# Fitting a nanobody to a Rhodovarius glyoxalase-family protein

The target, a glyoxalase/bleomycin resistance/dioxygenase family protein from Rhodovarius, offers a surface where greasy side chains lie among polar groups and charges. A binder must cover the former without burying the latter unpartnered. All structures and outcomes here are computed, and none has been tested by experiment.

Target, possibly a single domain: MIGSHITFLYAENPAPCWDFYEGVLGLALARDQGRVRIYAMPGGGYLGVCQARAPRLAPMERQEGSVMLTLVVDDVPAWHARLAAHGPSPVMLSEAFRIEHFFLQDPAGHVVEVQRFLEPLP

Starting nanobody: QVQLVESGGGSVQAGGSLRLSCAASGSTYSIPIMAWFRQAPGKGREGVAVIDGGKTYADAVKGRFTISQDNAKNTLYLQMNSLKPEDTAMYYCAARVLIVEDPDTPPPKVKDYWGQGTQVTVSS

Computed backbone of the complex, before any changes:
Amino acid sequence: MIGSHITFLYAENPAPCWDFYEGVLGLALARDQGRVRIYAMPGGGYLGVCQARAPRLAPMERQEGSVMLTLVVDDVPAWHARLAAHGPSPVMLSEAFRIEHFFLQDPAGHVVEVQRFLEPLP
Amino acid sequence: QVQLVESGGGSVQAGGSLRLSCAASGSTYSIPIMAWFRQAPGKGREGVAVIDGGKTYADAVKGRFTISQDNAKNTLYLQMNSLKPEDTAMYYCAARVLIVEDPDTPPPKVKDYWGQGTQVTVSS
């Protein structure tokens, strides 16, 4: 039986990401291992942010459809306003998926989606 | 679409200073990841400095170069002090941009945009 999960994000300079996830998003720090911080998600599971093994300064286009972090929230416009300094996209509605959402990049360039469901999940 | 235009390059004696500028246009919100790269003749393009929530520098320029950003003017700067002949290169501004085109399609793309470059030449 799979008991839980951890998704790891990697950054050459992780401290700005630690400040973002812990300070700006307010995720609870579950473990600090020096090069790695692990945050507990309120709904279960964990997000880890780890220093990458080798520094890379070259930008890279992320491969479409690989992995994306989606944060489910109650109030998308309020989170959009809270994240204004971090370059979020406009708030949009998807009728196809029945969600309200927007996207941004974390400090290391990982794509983050912030969304709510228009209809509660079962 | 993002357009990046560098300026401020030129020739300078070793030990001198230059300030590069990169004007960004096309987007109405802040570009979250901005960087300077350089390419010397016969070498690959290498990262110099990045604004990624903090400021990150290549070892070769640490303590001598300072990256900064004026979001009100959509302008990125590179202050280069104590220049050395090995700093001679074409300097490029780059931006990692989130492209959001359709709320009903797969996740948005992250795309890199590059300026045309500005030459920096440091003579001994």

Numbering is sequential along each chain, not by an antibody scheme. Every replacement is in the binder, and each mutant is built on and compared with the working design, the best so far.

## V97→I

The starting nanobody has no reliable modelled pose, so the contacts of its V97, in CDR3, are unknown. What does one more carbon do?

Result: Predicted binding is essentially unchanged, and V97 stays. The isoleucine only grazes target Q105.

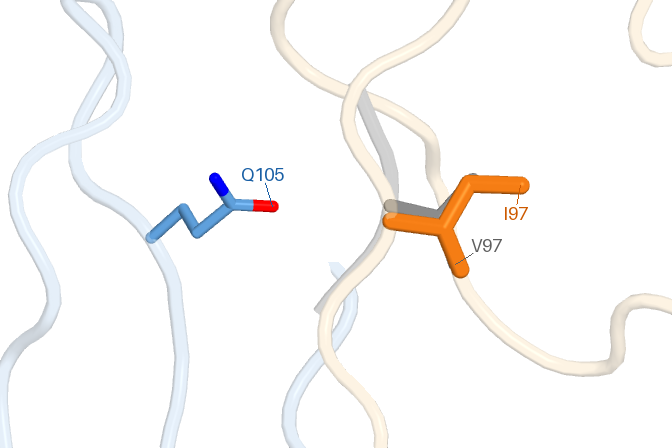
V97→I beside target Q105, with the old side chain gray, the new one orange and target residues blue. The close-ups each come from a single predicted structure, whose polar contacts are dashed; only those that persist from model to model count as bonds in the text.

## D112→L

Binder D112, late in CDR3, likewise has no dependable contacts. What follows from trading its charge for a hydrocarbon?

Result: Computed binding goes up sharply, and this becomes the working design. The leucine rests against target M60, whose nonpolar side chain plausibly suits it better than a carboxylate.

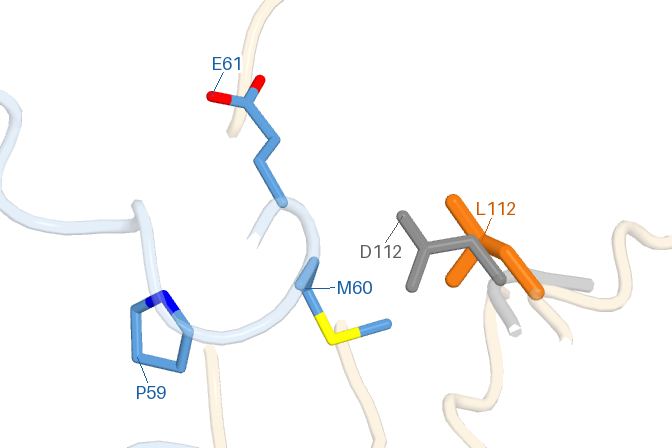
D112→L with target P59, M60 and E61.

## I31→G + T105→V + P106→R

Binder I31 (CDR1) and T105 (CDR3) make no lasting contact, while P106 (CDR3) lies against target F97 and F103. How does this combination fare?

Result: It is predicted to bind better, and all three replacements carry forward. R106 lies along target M68, F97, I99 and H101, forms a salt bridge with E113 and hydrogen-bonds to Q115. Arginine's long stem and charged tip seem suited to this mixed patch. The G31 backbone hydrogen-bonds to target G87 and Q105, while V105 hardly touches the target. No one replacement can be credited.

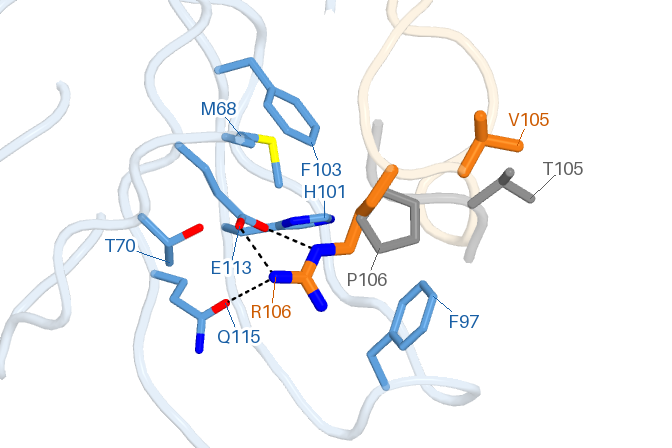
P106→R + T105→V with target M68, F97, H101, F103, E113 and Q115.

## G54→L + V100→W + L112→D

Binder G54 (CDR2) grazes target P16, V100 (CDR3) sits against target S89, M92 and F103, and L112 now only brushes target M60. What do two larger side chains and a restored charge do?

Result: Predicted affinity is much lower, and the mutant is dropped. W100 additionally reaches target H101 and F102, D112 hydrogen-bonds to the target M60 backbone, and L54 makes only glancing contact. However, binder I33 and V50 lose M60, suggesting that the added bulk or charge disturbs the fit.

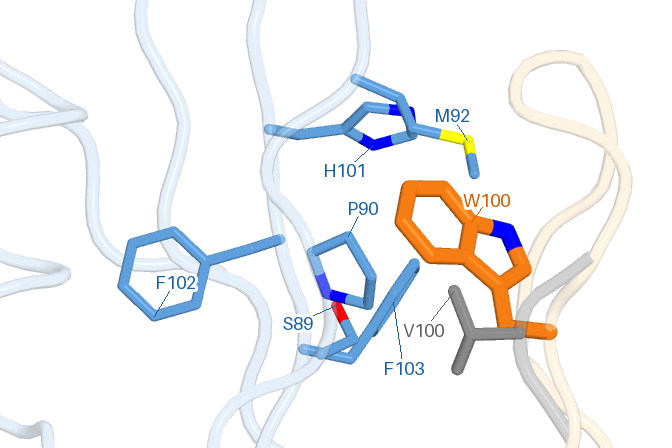
V100→W with target S89, M92, H101, F102 and F103.

## S30→A + V97→D + D104→F

Binder S30 (CDR1) hydrogen-bonds to the target G87 backbone, and V97 skims target Q105. Binder D104 (CDR3) hydrogen-bonds to target S94 and touches A96. What happens when these polar and nonpolar roles are reversed?

Result: A large predicted loss leaves the working design as it is. F104 covers target S94, F97, I99 and H101, but both hydrogen bonds disappear, and D97 gains no partner. The new packing may not repay those costs.

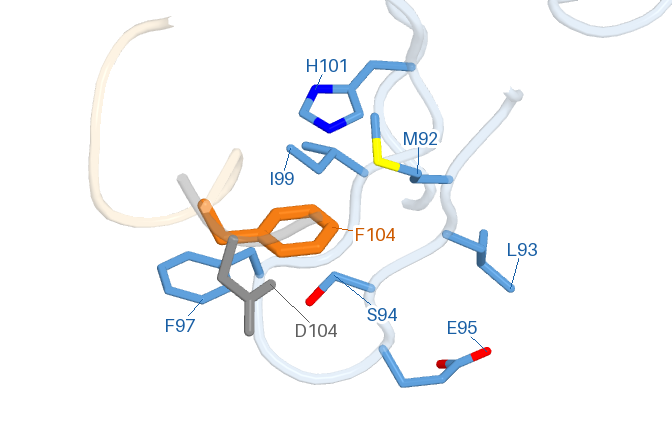
D104→F with target S94, F97, I99 and H101.

## L98→Y

Binder L98, in CDR3, nestles against target F103, L104 and Q105. How does a phenol ring compare?

Result: Tyrosine is predicted to weaken binding and is not kept. It hydrogen-bonds to target E64 and the G109 backbone but leaves F103 and L104, while binder R96 loses its bonds to target Q105. The ring probably fits less well than leucine.

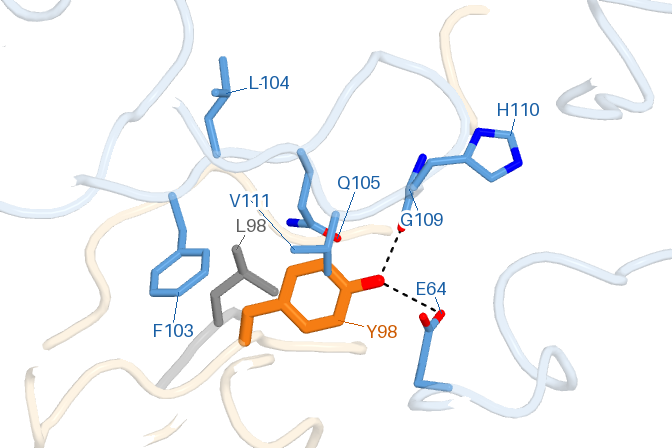
L98→Y with target E64, F103, L104, Q105 and G109.

## G31→V + A35→R + P103→T

Binder G31 bonds through its backbone to target G87 and Q105, and A35 (CDR1) touches target M60. Binder P103 (CDR3) lies on target M92 and S94, with backbone bonds to S94 and H101. What comes of replacing all three?

Result: Computed binding goes down steeply, so none is retained. V31 touches target G87 without the hydrogen bonds, and T103 gives up target S94 for a bond to the L93 backbone. R35 leaves target M60, as do binder I33, F37 and V50, so arginine may be too large or polar there.

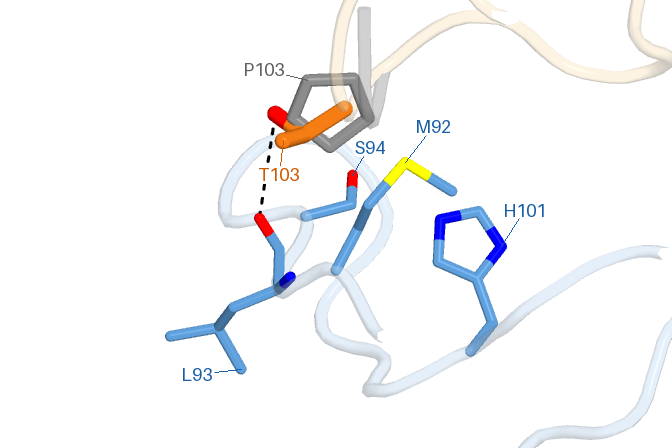
P103→T with target M92, L93, S94 and H101.

## R96→Q + R106→K + L112→R

Binder R96 (CDR3) hydrogen-bonds to target Q105 and the backbones of P59, R62 and G109. Binder R106 pairs with target E113, and L112 brushes target M60. What does redistributing these charges do?

Result: The mutant is predicted to bind worse and is set aside. K106 preserves the salt bridge, and R112 bonds to the target P59 backbone. Q96 holds only target Q105, so the missing arginine network is a plausible cause, though not an isolated one.

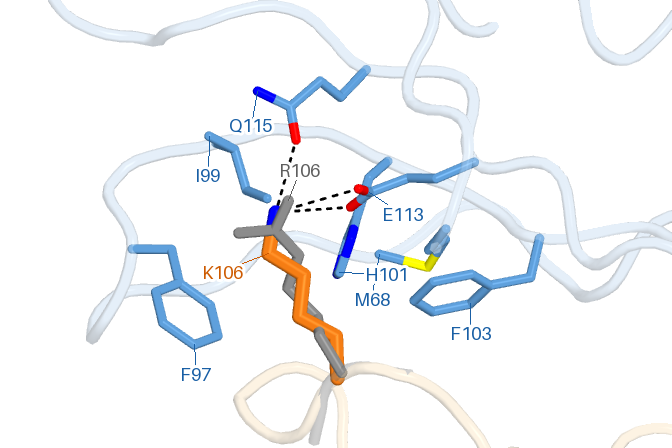
R106→K with target M68, F97, F103, E113 and Q115.

## L98→F

Binder L98 still contacts target F103, L104 and Q105. What about a ring without a hydroxyl?

Result: Predicted affinity is far lower, and leucine stays. F98 touches the same residues, so its own contacts do not explain the drop. Elsewhere, binder D52 loses target N13 and binder P103 loses its bond to target S94, suggesting that the ring shifts the pose.

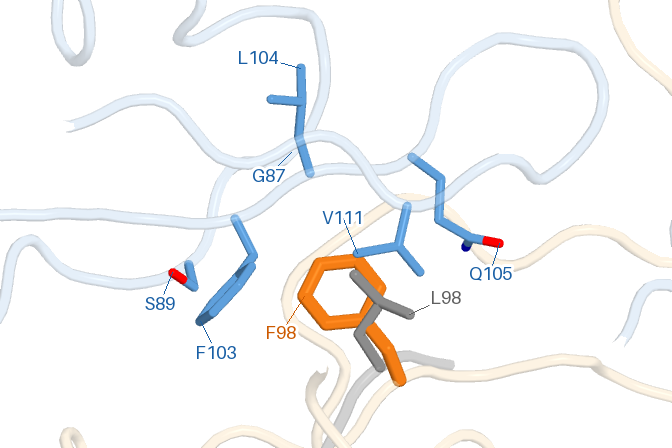
L98→F with target F103, L104 and Q105.

## D52→I

Binder D52, in CDR2, touches and hydrogen-bonds to target N13. How does a nonpolar side chain perform here?

Result: This is a predicted loss, and D52 remains. I52 settles against target P59, P107 and A108, but the bond to N13 is gone. The position may need a hydrogen-bonding group.

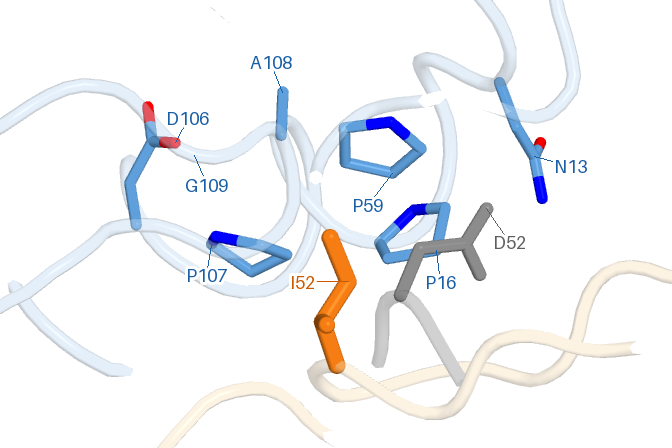
D52→I with target N13, P59, P107 and A108.

## L98→F + V100→N + L112→G

Binder L98 and V100 both touch target F103, and L112 lies at the edge of target M60. How does phenylalanine fare alongside these two other replacements?

Result: Computed binding goes down, and the working design stands. F98 also reaches target S89 and V111, N100 has no lasting contact, and G112 barely meets target M60. Losing valine's packing may hurt, but phenylalanine alone brings a larger predicted loss, so the effects are hard to separate.

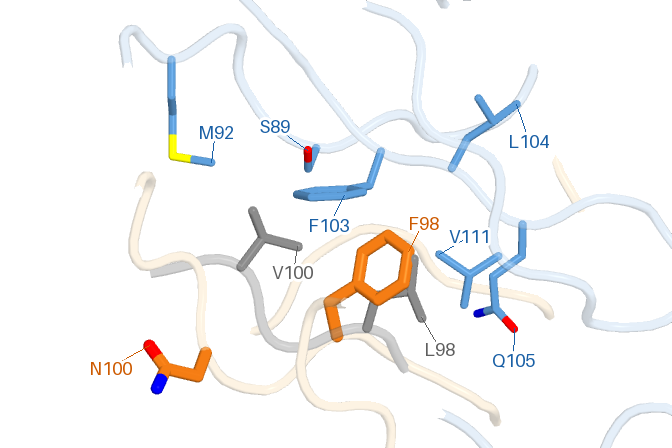
L98→F + V100→N with target S89, M92, F103, Q105 and V111.

## Y29→S + I33→M + D52→H

In CDR1, binder Y29 skims target P88, S89 and P90, and I33 lies against target P59, M60 and Q105. Binder D52 bonds to target N13. What does this set do?

Result: It is predicted to strengthen binding and becomes the working design. H52 hydrogen-bonds to the backbones of target H86 and Q105, consistent with this position favoring a polar group, whatever its partner. M33 keeps target P59 and M60 and trades Q105 for G109, while S29 remains peripheral. Their individual contributions are unknown.

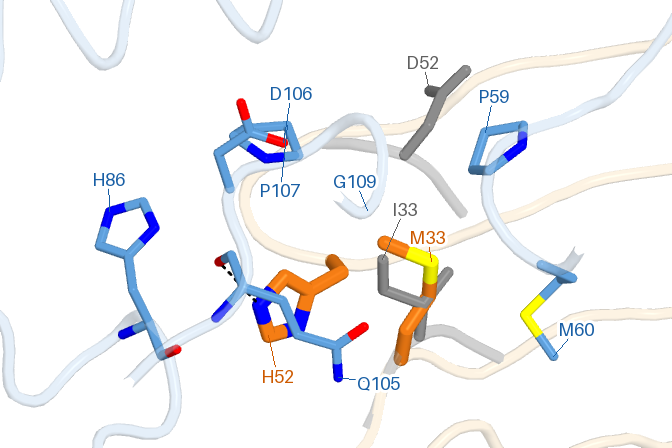
I33→M + D52→H with target P59, M60, H86, Q105 and G109.

## R96→Y + P107→V + V110→T

Binder R96 bonds to target R62, Q105 and G109. Further along CDR3, binder P107 touches target G65, and V110 touches target E64. What happens when all three change?

Result: The mutant is predicted to bind much worse and is discarded. Y96 touches only target P59, V107 meets target E64 and G65, and T110 makes slight contacts. Binder M33, A35 and F37 all lose target M60. As with glutamine, losing the arginine's bonds is a likely contributor.

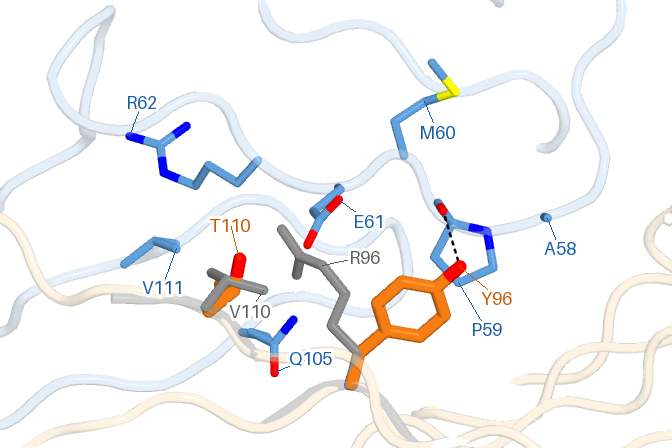
R96→Y + V110→T with target P59, M60, R62, Q105 and V111.

## M33→T + P103→S + V110→I

Binder M33 spans target P59, M60 and G109. Binder P103 rests on target M92 and S94, and V110 on target E64. What do two hydroxyls and an extra carbon bring?

Result: Predicted affinity is lower, so nothing carries forward. T33 bonds to target Q105 but loses P59 and G109, and I110 adds a backbone bond to target E64. Like threonine, S103 bonds to the target L93 backbone and leaves S94. Proline's rigidity may help shape this loop.

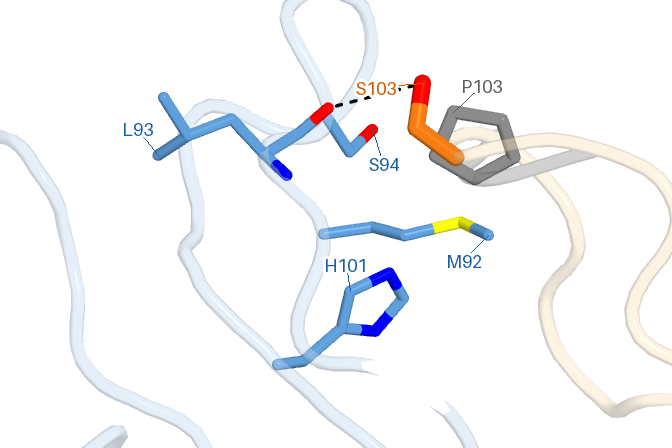
P103→S with target M92, L93, S94 and H101.

## E101→G

Binder E101, in CDR3, scarcely reaches target M92. What does removing its side chain do?

Result: Computed binding holds about steady, and E101 stays. Glycine is just as marginal, suggesting that this side chain contributes little.

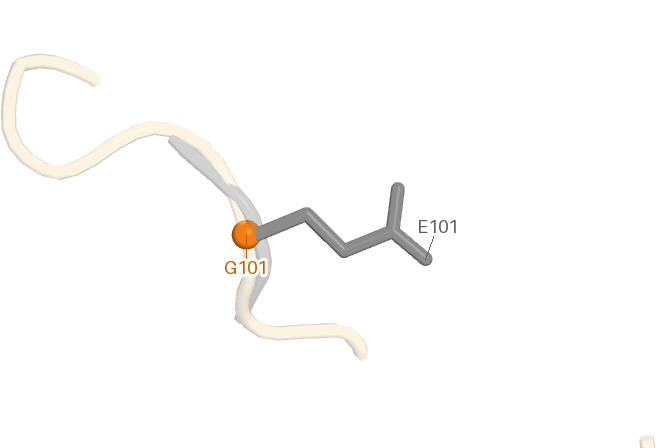
E101→G, with no target residue close enough to be drawn.

## What this target wants

The best design carries Y29→S + I31→G + I33→M + D52→H + T105→V + P106→R + D112→L. It has a confidently modelled interface and is predicted to bind far better than the start.

Final nanobody: QVQLVESGGGSVQAGGSLRLSCAASGSTSSGPMMAWFRQAPGKGREGVAVIHGGKTYADAVKGRFTISQDNAKNTLYLQMNSLKPEDTAMYYCAARVLIVEDPDVRPPKVKLYWGQGTQVTVSS

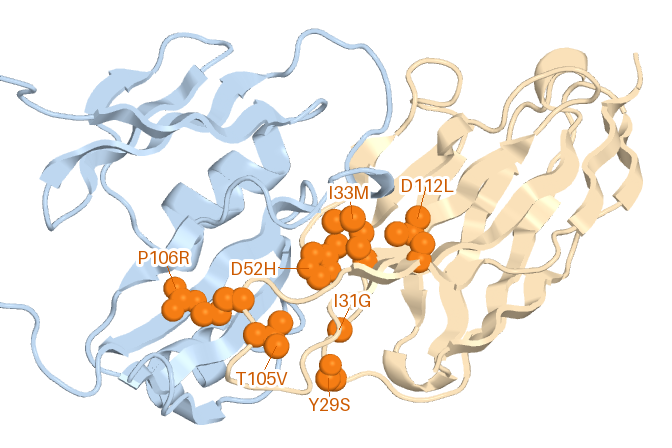
The final complex, with the target pale blue, the binder pale orange and side chains that differ from the start as orange spheres.

The predictions favor nonpolar cover for target M60, supplied by binder M33, A35 and framework F37. They also favor leucine over aspartate at binder 112, although it makes no clear contact in the final model. Over target F103, they prefer modest aliphatic side chains at binder 98 and 100, with the clearest evidence for leucine at 98.

Polar groups fare best with defined partners: binder R96 with target Q105 and nearby backbone, R106 with target E113, H52 with the target H86 and Q105 backbones, and D104 with target S94. Binder G31 allows backbone pairing with target G87, and P103 fits against target M92 and S94. Most of these preferences are inferred from combined replacements.

The predictions argue against aromatic rings at binder 98, isoleucine at 52, giving up arginine at 96, and combinations that pull the binder off target M60, even when they add contacts elsewhere.